This surface sets a mixed chemical problem. Greasy side chains lie between the helices of a small, all-helical protein, but arginines and acids ring them, so a binder needs oily contacts in the middle and well-matched charges around them. The target is an AraC-like DNA-binding protein from Janibacter alkaliphilus, and the binder is a 64-residue minibinder. Every structure and every binding effect described here is computed; none has been measured in a laboratory.

Target sequence: MVLRGDDLDAVAADDDPQQRAYAQRLLASLASAEETTRTAQVRRLVTVLLPTGRCSAPRVAASLGVERRTLQRWLGAEGETFGGVVTQVRRDRAEGLLIEGRQSLIEVAEALGFTEPSSFSRWFSGEYGVSPSAWQRSR

Starting binder sequence: MEEELIEFMEGGMKALRKLKKAAEAAGGNSEELDKAIDFLALAMFQLLNFYEFIEKKKKKKKKR

Co-folded model of the target and the binder:
């Protein structure tokens, strides 16, 4: 049985070259780091977990093999909070996805770990002062 | 080596997206799919930590 055009179309439909660019940026940032902080380790785990919808302080702490209180103490010692780390990752990813314009707002919300598009819209408006749709149109 | 790691990270992120879609199609009732998602995410995280460790050793070795 040989591959048909439908098979090739299905493979092409799953292609995501923006994911490759994001992976490249992640690895480049690790190569340039002079020191590893606990915040940097937490940010890496958040980056991977966020689109799964399973990114919470208890889950991240469990994944690192520590109690939630220990995670909070680590981040606090570096002037950070777990919520702040999540926000940083969300900002970095959101702008790229909206500039690309290839995904629906529902899909963008899911990639950033929001259960509902309305939750994403409220968060984005609070962070940027405009709705995601308005922000996209001004581009 | 770096190129292979980029390909693995790209592929891993795509696989996580597909696993999440499969879990949603199953109605969110599959603990097995949820565990698969968690395991892959942790594997990717550990690989990033390993890459950083290797890069730091290279810099330390060049220090003379």
């Amino acid at each position: 049985m040989v591959l048909r055009g439908d098979d090739l179309d299905a493979v092409a439909a799953d292609d995501d070259p923006q994911q490759r660019a994001y992976a490249q940026r992640l690895l480049a940032s690790l190569a340039s780091a002079e020191e590893t902080t606990r915040t940097a380790q937490v940010r890496r785990l958040v980056t991977v977990l966020l689109p799964t919808g399973r990114c919470s302080a208890p889950r991240v702490a469990a994944s690192l093999g520590v109690e939630r209180r220990t995670l909070q103490r680590w981040l606090g010692a570096e002037g950070e909070t777990f919520g702040g780390v999540v926000t940083q990752v969300r900002r970095d990813r959101a702008e790229g996805l909206l500039i690309e314009g290839r995904q629906s707002l529902i899909e963008v919300a899911e990639a950033l770990g929001f259960t509902e598009p309305s939750s994403f819209s409220r968060w984005f408006s609070g962070e940027y002062g405009v709705s995601p749709s308005a922000w996209q149109r001004s581009r | 080596m770096e190129e292979e790691l980029i390909e693995f990270m790209e592929g891993g992120m795509k696989a996580l997206r597909k696993l999440k879609k499969a879990a949603e199609a199953a109605g969110g009732n599959s603990e097995e799919l949820d565990k698969a998602i968690d395991f892959l995410a942790l594997a990717m995280f550990q690989l990033l930590n390993f890459y950083e460790f290797i890069e730091k050793k290279k810099k330390k070795k060049k220090k003379r």

Two binder helices make the starting interface. On the first, I6 lies against target R20, Q24 and L27, E10 pairs with target R20, and M13 meets target Q19 and Y22. On the second, F45, L48 and Y51 cover target leucines including L27, L30, L45 and L64, while D34 and D38 form salt bridges with target R54 and R59.

The opening round makes two changes on helix 1, E10->S and M13->F. Binder E10 contacts target Q19 and forms a salt bridge with target R20; M13 touches target Q19 and Y22. Predicted binding is greatly improved, and both changes are carried forward. S10 gives up the salt bridge but hydrogen-bonds to the backbone of target R20, while F13 reaches further, to L26, T47 and V48. The larger aromatic face probably suits this greasy patch, though the round cannot separate the two effects.

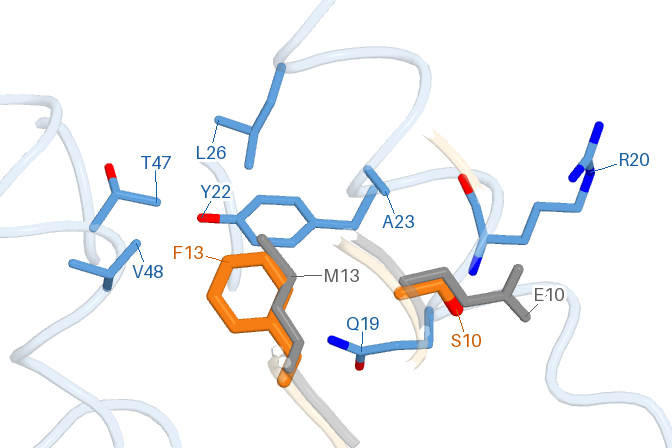
Binder changes M13->F and E10->S beside target Q19, R20, Y22, A23, L26, T47 and V48, with old side chains gray, new ones orange and target residues blue. Dashes in these pictures mark polar contacts in a single prediction; the discussion ignores those that don't recur across predictions.

The next round combines S10->A, R17->W and L42->D. In the running best, S10 hydrogen-bonds to the backbone of target R20, R17 pairs with target D16, and L42 lightly touches target L45 and S63. The predicted effect is neutral, so the running best stays. A10 keeps its contacts with Q19 and R20 but loses the hydrogen bond, and W17 only grazes E110. D42 gains a salt bridge with R59 and a hydrogen bond to S63, so polar gains and losses may roughly cancel.

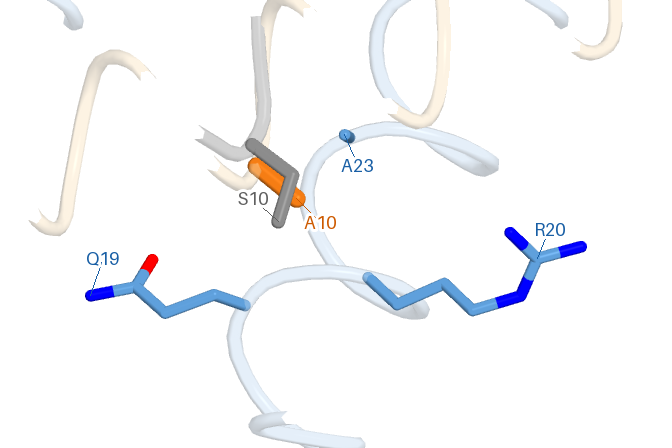
Binder change S10->A near target Q19, R20 and A23.

Another round brings K14->N, A41->I and L48->F. Binder K14 lies near target D16, A41 makes slight contact with target V48 and L49, and L48 sits against target L30 and R44. The variant ranks far worse than the running best, which is kept. The model gives no clear placement, so new contacts cannot be read. Added bulk at 41 and 48 may crowd the interface, but the changes are not separated.

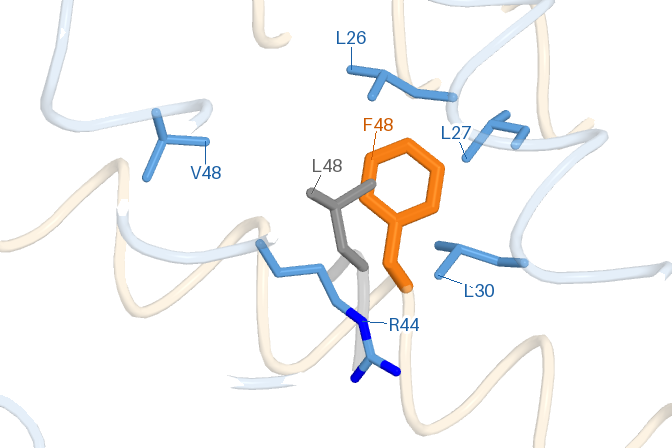
Binder change L48->F laid onto the earlier design's pose, with target L26, L27, L30, R44 and V48.

In this round the changes are E7->T, A41->Q and K59->F. Binder E7 brushes target R20, A41 lightly meets target V48 and L49, and K59 hydrogen-bonds to the backbone of target A31. Predicted affinity is heavily reduced, and the running best is unchanged. The prediction offers no reliable bound arrangement. One plausible cost is the polar side chain of Q41 beside hydrophobic V48 and L49; phenylalanine at 59 also cannot supply the lysine's hydrogen bond.

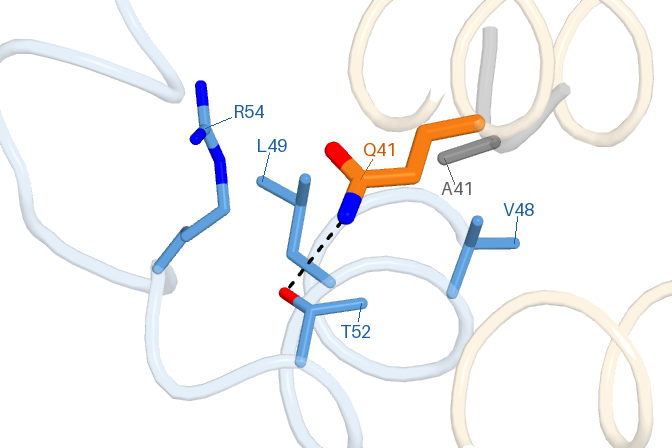
Binder change A41->Q near target V48, L49, T52 and R54.

S10->D, K20->H and E52->Y come together next. Binder S10 hydrogen-bonds to the backbone of target R20, K20 rests against target T52, and E52 contacts and hydrogen-bonds to target T36. This trio is expected to reduce affinity sharply, and it is set aside. Its binding pose is too uncertain to interpret, and the earlier contacts do not show which change is responsible.

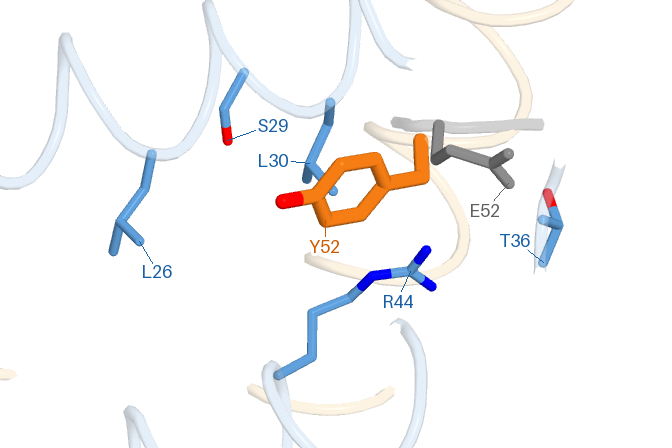
Binder change E52->Y laid onto the earlier design's pose, with target L26, S29, L30, T36 and R44.

Two hydrophobic swaps follow, I6->L and L16->F. Binder I6 fits against target R20, Q24 and L27, and L16 lies on target T52. The pair ranks far lower than the running best and is not adopted. Again the model cannot settle the complex. Both replacements stay hydrophobic, so a change of shape or size is a likelier problem than lost greasiness, but which position matters is unresolved.

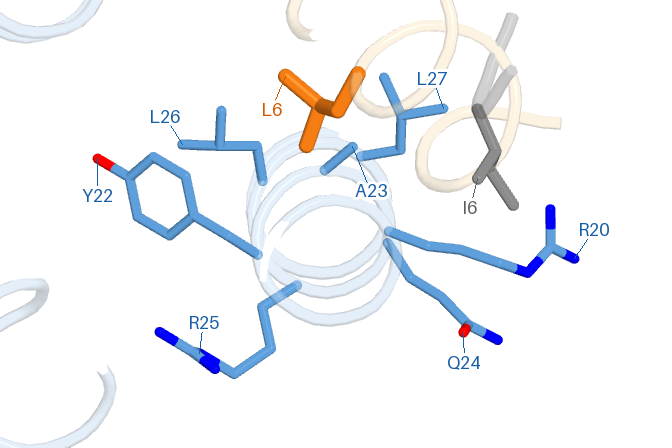
Binder change I6->L laid onto the earlier design's pose, with target R20, Y22, A23, Q24, R25, L26 and L27.

E3->P and K20->R form the next round. Binder E3 makes a salt bridge with target R20, while binder K20 touches target T52. Predicted binding is essentially unchanged, so neither change is carried forward. P3 has no steady target contact. Binder R20 keeps T52 and hydrogen-bonds to the backbone of target P51, E110 and F114, gains that may offset the lost salt bridge.

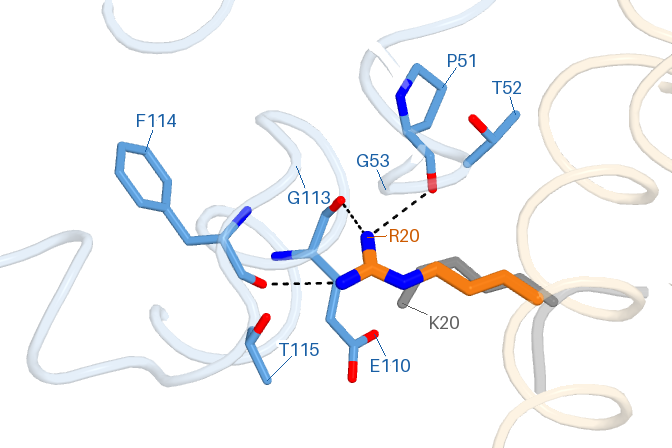
Binder change K20->R near target P51, T52, G53, E110, G113, F114 and T115.

K20->R returns, now with L5->V. Binder L5 only skims target L27, and K20 again rests on target T52. This pair ranks better, and both changes enter the running best. V5 makes firmer contact with L27, and binder R20 hydrogen-bonds to the backbone of target E110 and F114 while keeping T52. Arginine's extra capacity for hydrogen bonds likely helps, but the valine may contribute too.

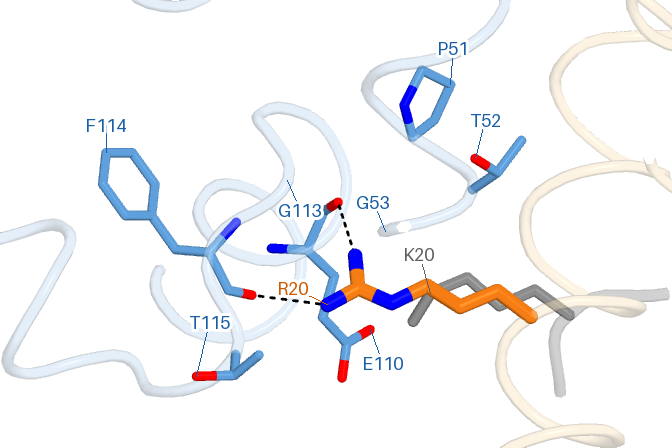
Binder change K20->R in its second pairing, near target P51, T52, G53, E110, G113, F114 and T115.

The following round tests K14->S and K61->R. Binder K14 forms a salt bridge with target D15; K61 has no steady target contact. The predicted effect is close to nil, and the running best remains. S14 makes only faint contact with D14 and Q19, and R61 is as detached as the lysine. The salt bridge at 14 therefore seems to add little.

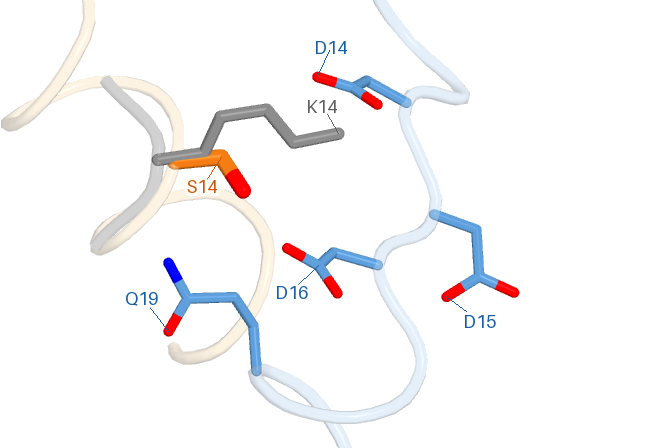
Binder change K14->S near target D14, D15, D16 and Q19.

K14->S appears again, this time with E55->Q. Binder K14 pairs with target D15, and E55 lies against target A31. The design ranks level with the running best, which stays in place. S14 again makes only weak contact with D14 and Q19, Q55 retains A31, and binder F45 loses contact with target Q41. Contact with an alanine does not require a charge, which may be why glutamine is tolerated at 55.

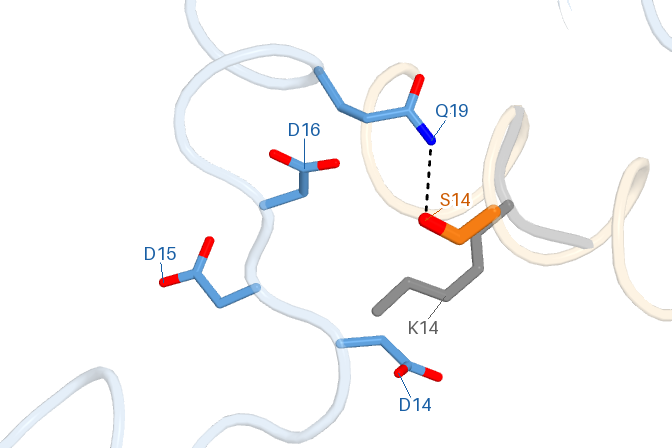
Binder change K14->S in its second pairing, near target D14, D15, D16 and Q19.

Now E52->A joins E55->Q. Binder E52 hydrogen-bonds to target T36 and forms a salt bridge with target R44; E55 touches target A31. Predicted affinity does not move appreciably, and the pair is not carried forward. A52 barely reaches R44, and Q55 holds A31. Binder L48 gains contact with L26 and K56 with T36, which may compensate for the lost polar contacts.

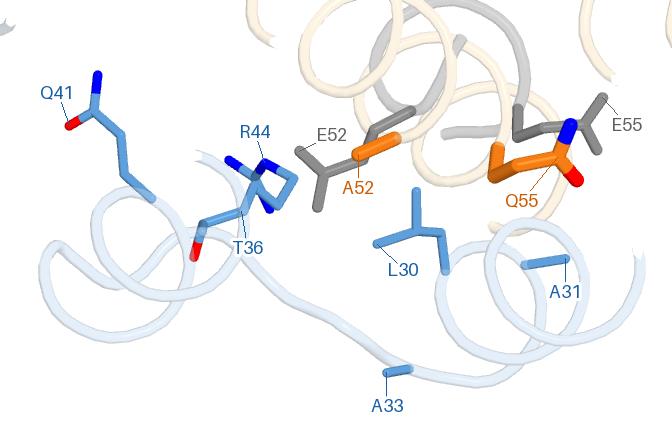
Binder changes E52->A and E55->Q near target L30, A31, A33, T36, Q41 and R44.

I6->T is paired with E52->A in the next round. Binder I6 covers target R20, Q24 and L27, and E52 engages target T36 and R44. No clear predicted gain or loss results, so the running best holds. T6 keeps R20 and Q24 but loses L27; A52 has slight contact with L30 and R44. Binder E3 loses its salt bridge with target R20, while S10 gains a hydrogen bond to D14. L48 again reaches L26 and K56 reaches T36, so new contacts may balance the losses.

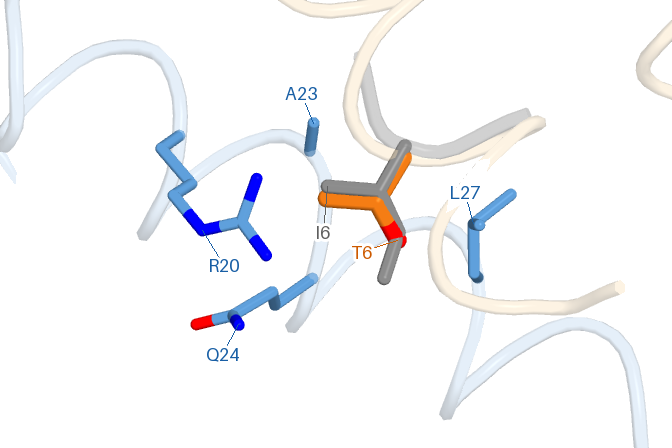
Binder change I6->T near target R20, A23, Q24 and L27.

E52->A also appears with K59->R. Binder E52 bonds to target T36 and R44, and K59 hydrogen-bonds to the backbone of target A31. Predicted binding is again unchanged, and the running best is retained. A52 rests on L30, R59 preserves the hydrogen bond to A31, and the gains at L48 and K56 recur. Lysine and arginine probably serve alike at 59 because both can make that bond.

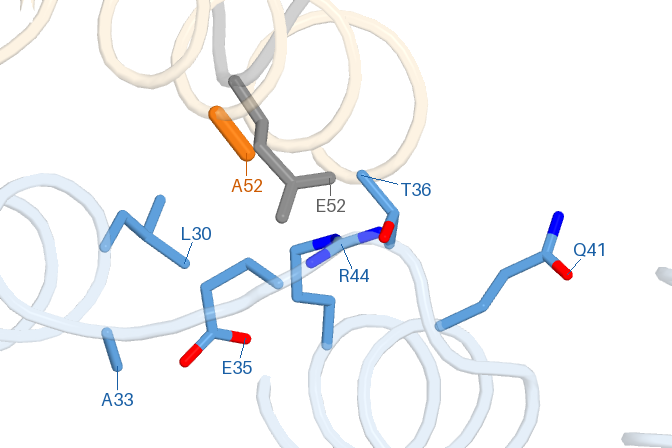
Binder change E52->A near target L30, A33, E35, T36, Q41 and R44.

This round contains I6->Y and K63->E. Binder I6 contacts target R20, Q24 and L27, whereas K63 has no steady contact. The predicted effect is strongly negative, and the running best stays. Y6 touches R20 and A23 but loses Q24 and L27. Binder E3 loses its salt bridge with target R20, and S10 loses both Q19 and its hydrogen bond. The bulk of tyrosine probably disturbs its neighbors; E63 remains without contact, though its charge change is not tested alone.

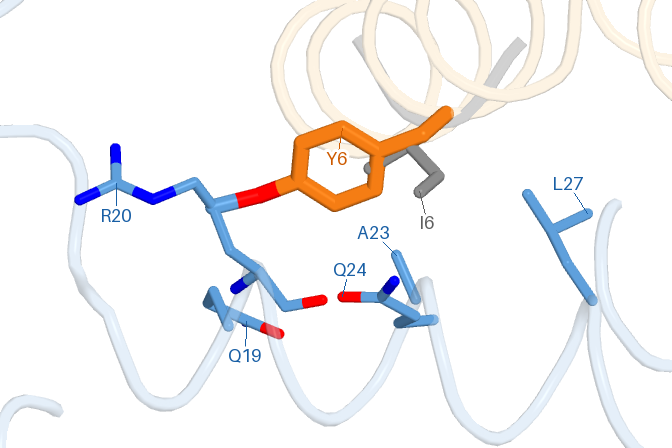
Binder change I6->Y near target Q19, R20, A23, Q24 and L27.

Helix 2 receives N49->D and Y51->V. Binder N49 hydrogen-bonds to target R44, and Y51 covers target L27 and L30. The double change ranks far lower, leaving the running best as it was. No dependable contacts emerge from the model. Valine offers less surface to the two leucines than tyrosine does, a possible cause, but the effect of D49 is not isolated.

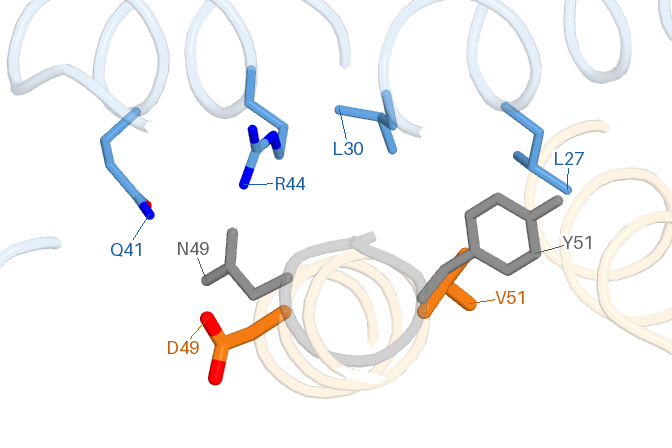
Binder changes N49->D and Y51->V laid onto the earlier design's pose, with target L27, L30, Q41 and R44.

K21->R, A41->V and L42->M make up this round. Binder K21 forms a salt bridge with target E110, A41 lightly touches target V48 and L49, and L42 lies on target S63. Predicted binding is improved, and all three changes are carried forward. R21 keeps the salt bridge, V41 makes fuller contact with V48 and L49, and M42 has only light contact with L45 and S63. Elsewhere L48 gains L26 and K56 gains E35, while F13 loses V48 and E52 loses contact with T36. A modest hydrophobic side chain at 41 probably suits this patch, although credit is shared.

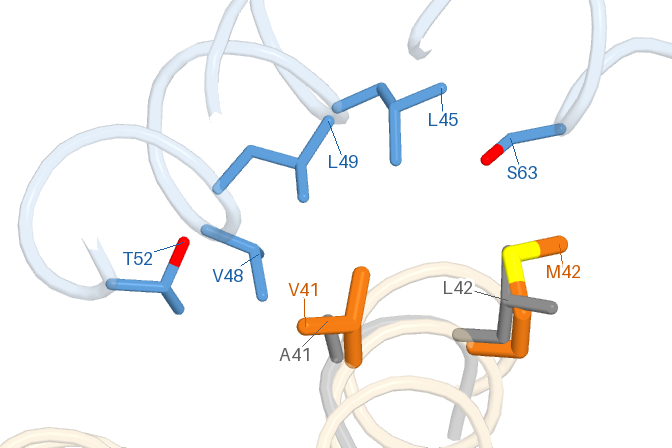
Binder changes A41->V and L42->M near target L45, V48, L49, T52 and S63.

Helix 1 then takes E7->W, M9->Y and R20->V. Binder E7 brushes target R20, M9 lightly meets target A23, L26 and V48, and binder R20 contacts T52 and hydrogen-bonds to the backbone of target P51, E110 and F114. The set is expected to reduce affinity greatly and is dropped. W7 only grazes A12, Y9 has no steady contact, and V20 keeps T52 alone. F13 also loses T47, I37 loses T52 and K56 loses E35. Valine's inability to replace arginine's hydrogen bonds is one likely cost among three changes.

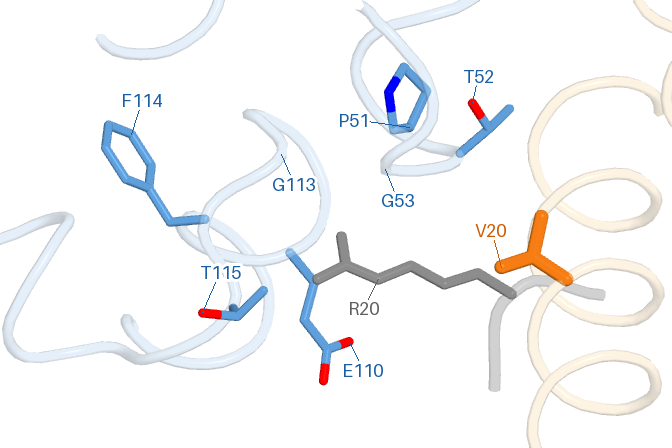
Binder change R20->V near target P51, T52, G53, E110, G113, F114 and T115.

M9->I and D34->E are the changes in this round. Binder M9 makes slight contact with target A23, L26 and V48, and D34 forms a salt bridge with target R54. The variant ranks higher, and it becomes the running best. I9 settles against A23, and E34 preserves the salt bridge. F13 regains V48 and E52 regains contact with T36, while L48 loses L26. A compact hydrophobic side chain may fit better beside the small alanine, but the longer acid at 34 could also contribute.

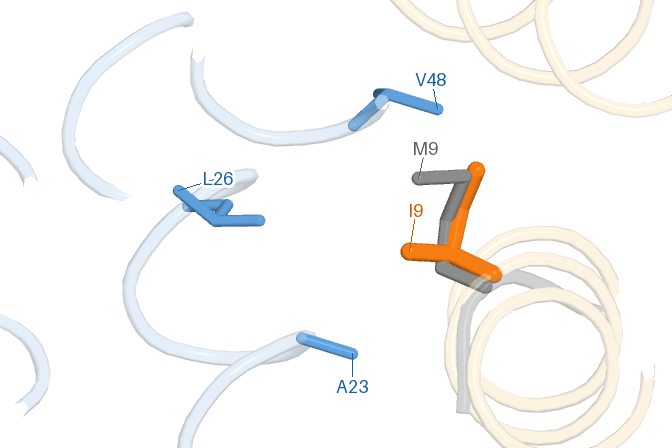
Binder change M9->I near target A23, L26 and V48.

F13->L and L48->Q are tried together. Binder F13 spans target Q19, Y22, L26, T47, V48 and P51, and L48 meets target L30 and R44. Predicted binding is severely reduced, and the running best is not replaced. The complex is left without a trustworthy pose. Losing an aromatic face at 13 and placing a polar group near L30 are both plausible costs, and this round cannot divide them.

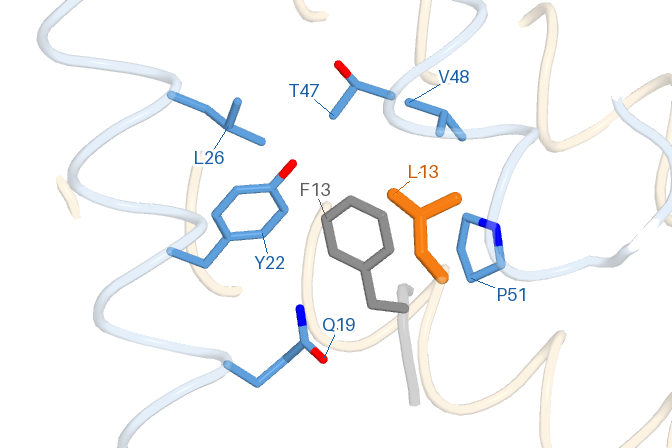
Binder change F13->L laid onto the earlier design's pose, with target Q19, Y22, L26, T47, V48 and P51.

The best design overall is therefore the one carrying M9->I and D34->E on top of the earlier accepted changes. Its predicted binding is far better than that of the starting binder.

Final binder sequence: MEEEVIEFISGGFKALRKLRRAAEAAGGNSEELEKAIDFLVMAMFQLLNFYEFIEKKKKKKKKR

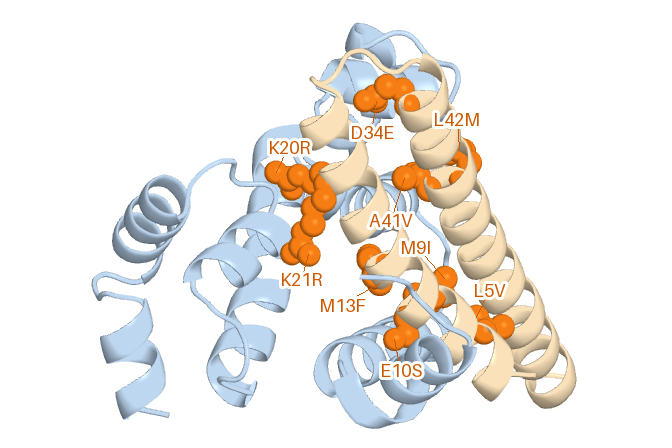
The whole final complex, with the target pale blue, the binder pale orange and side chains that differ from the start shown as orange spheres.

The predictions favor a binder with a hydrophobic center and charges matched around it. On helix 1, they favor phenylalanine at 13 over the target's Q19, Y22, L26, T47 and V48, and compact hydrophobic residues at 5 and 9 near L27 and A23. Position 6 accepts isoleucine, and threonine in one neutral pair; tyrosine there is best avoided. Serine at 10 works beside target R20, and alanine appears tolerable.

On helix 2, leucine at 48 and tyrosine at 51 suit the leucine-rich surface; the replacements tried there all fall in losing combinations. Valine at 41 belongs to an improved design, while isoleucine and glutamine belong to poor ones, so moderate size and a nonpolar character look safest.

Around this center, an acid at 34 answers target R54, and D38, never varied, pairs with R59. A basic residue at 21 answers E110. Arginine at 20 can hydrogen-bond to the target backbone near P51 and E110, though it also sits close to like-charged R54. Positions 14, 52 and 55 look more forgiving: serine, alanine and glutamine, respectively, leave predictions about unchanged. At 59, lysine or arginine keeps the hydrogen bond to the backbone of A31. The main things to avoid are polar groups in the greasy center and bulky replacements where the fit is already close, with the caution that most of these changes were tested in company.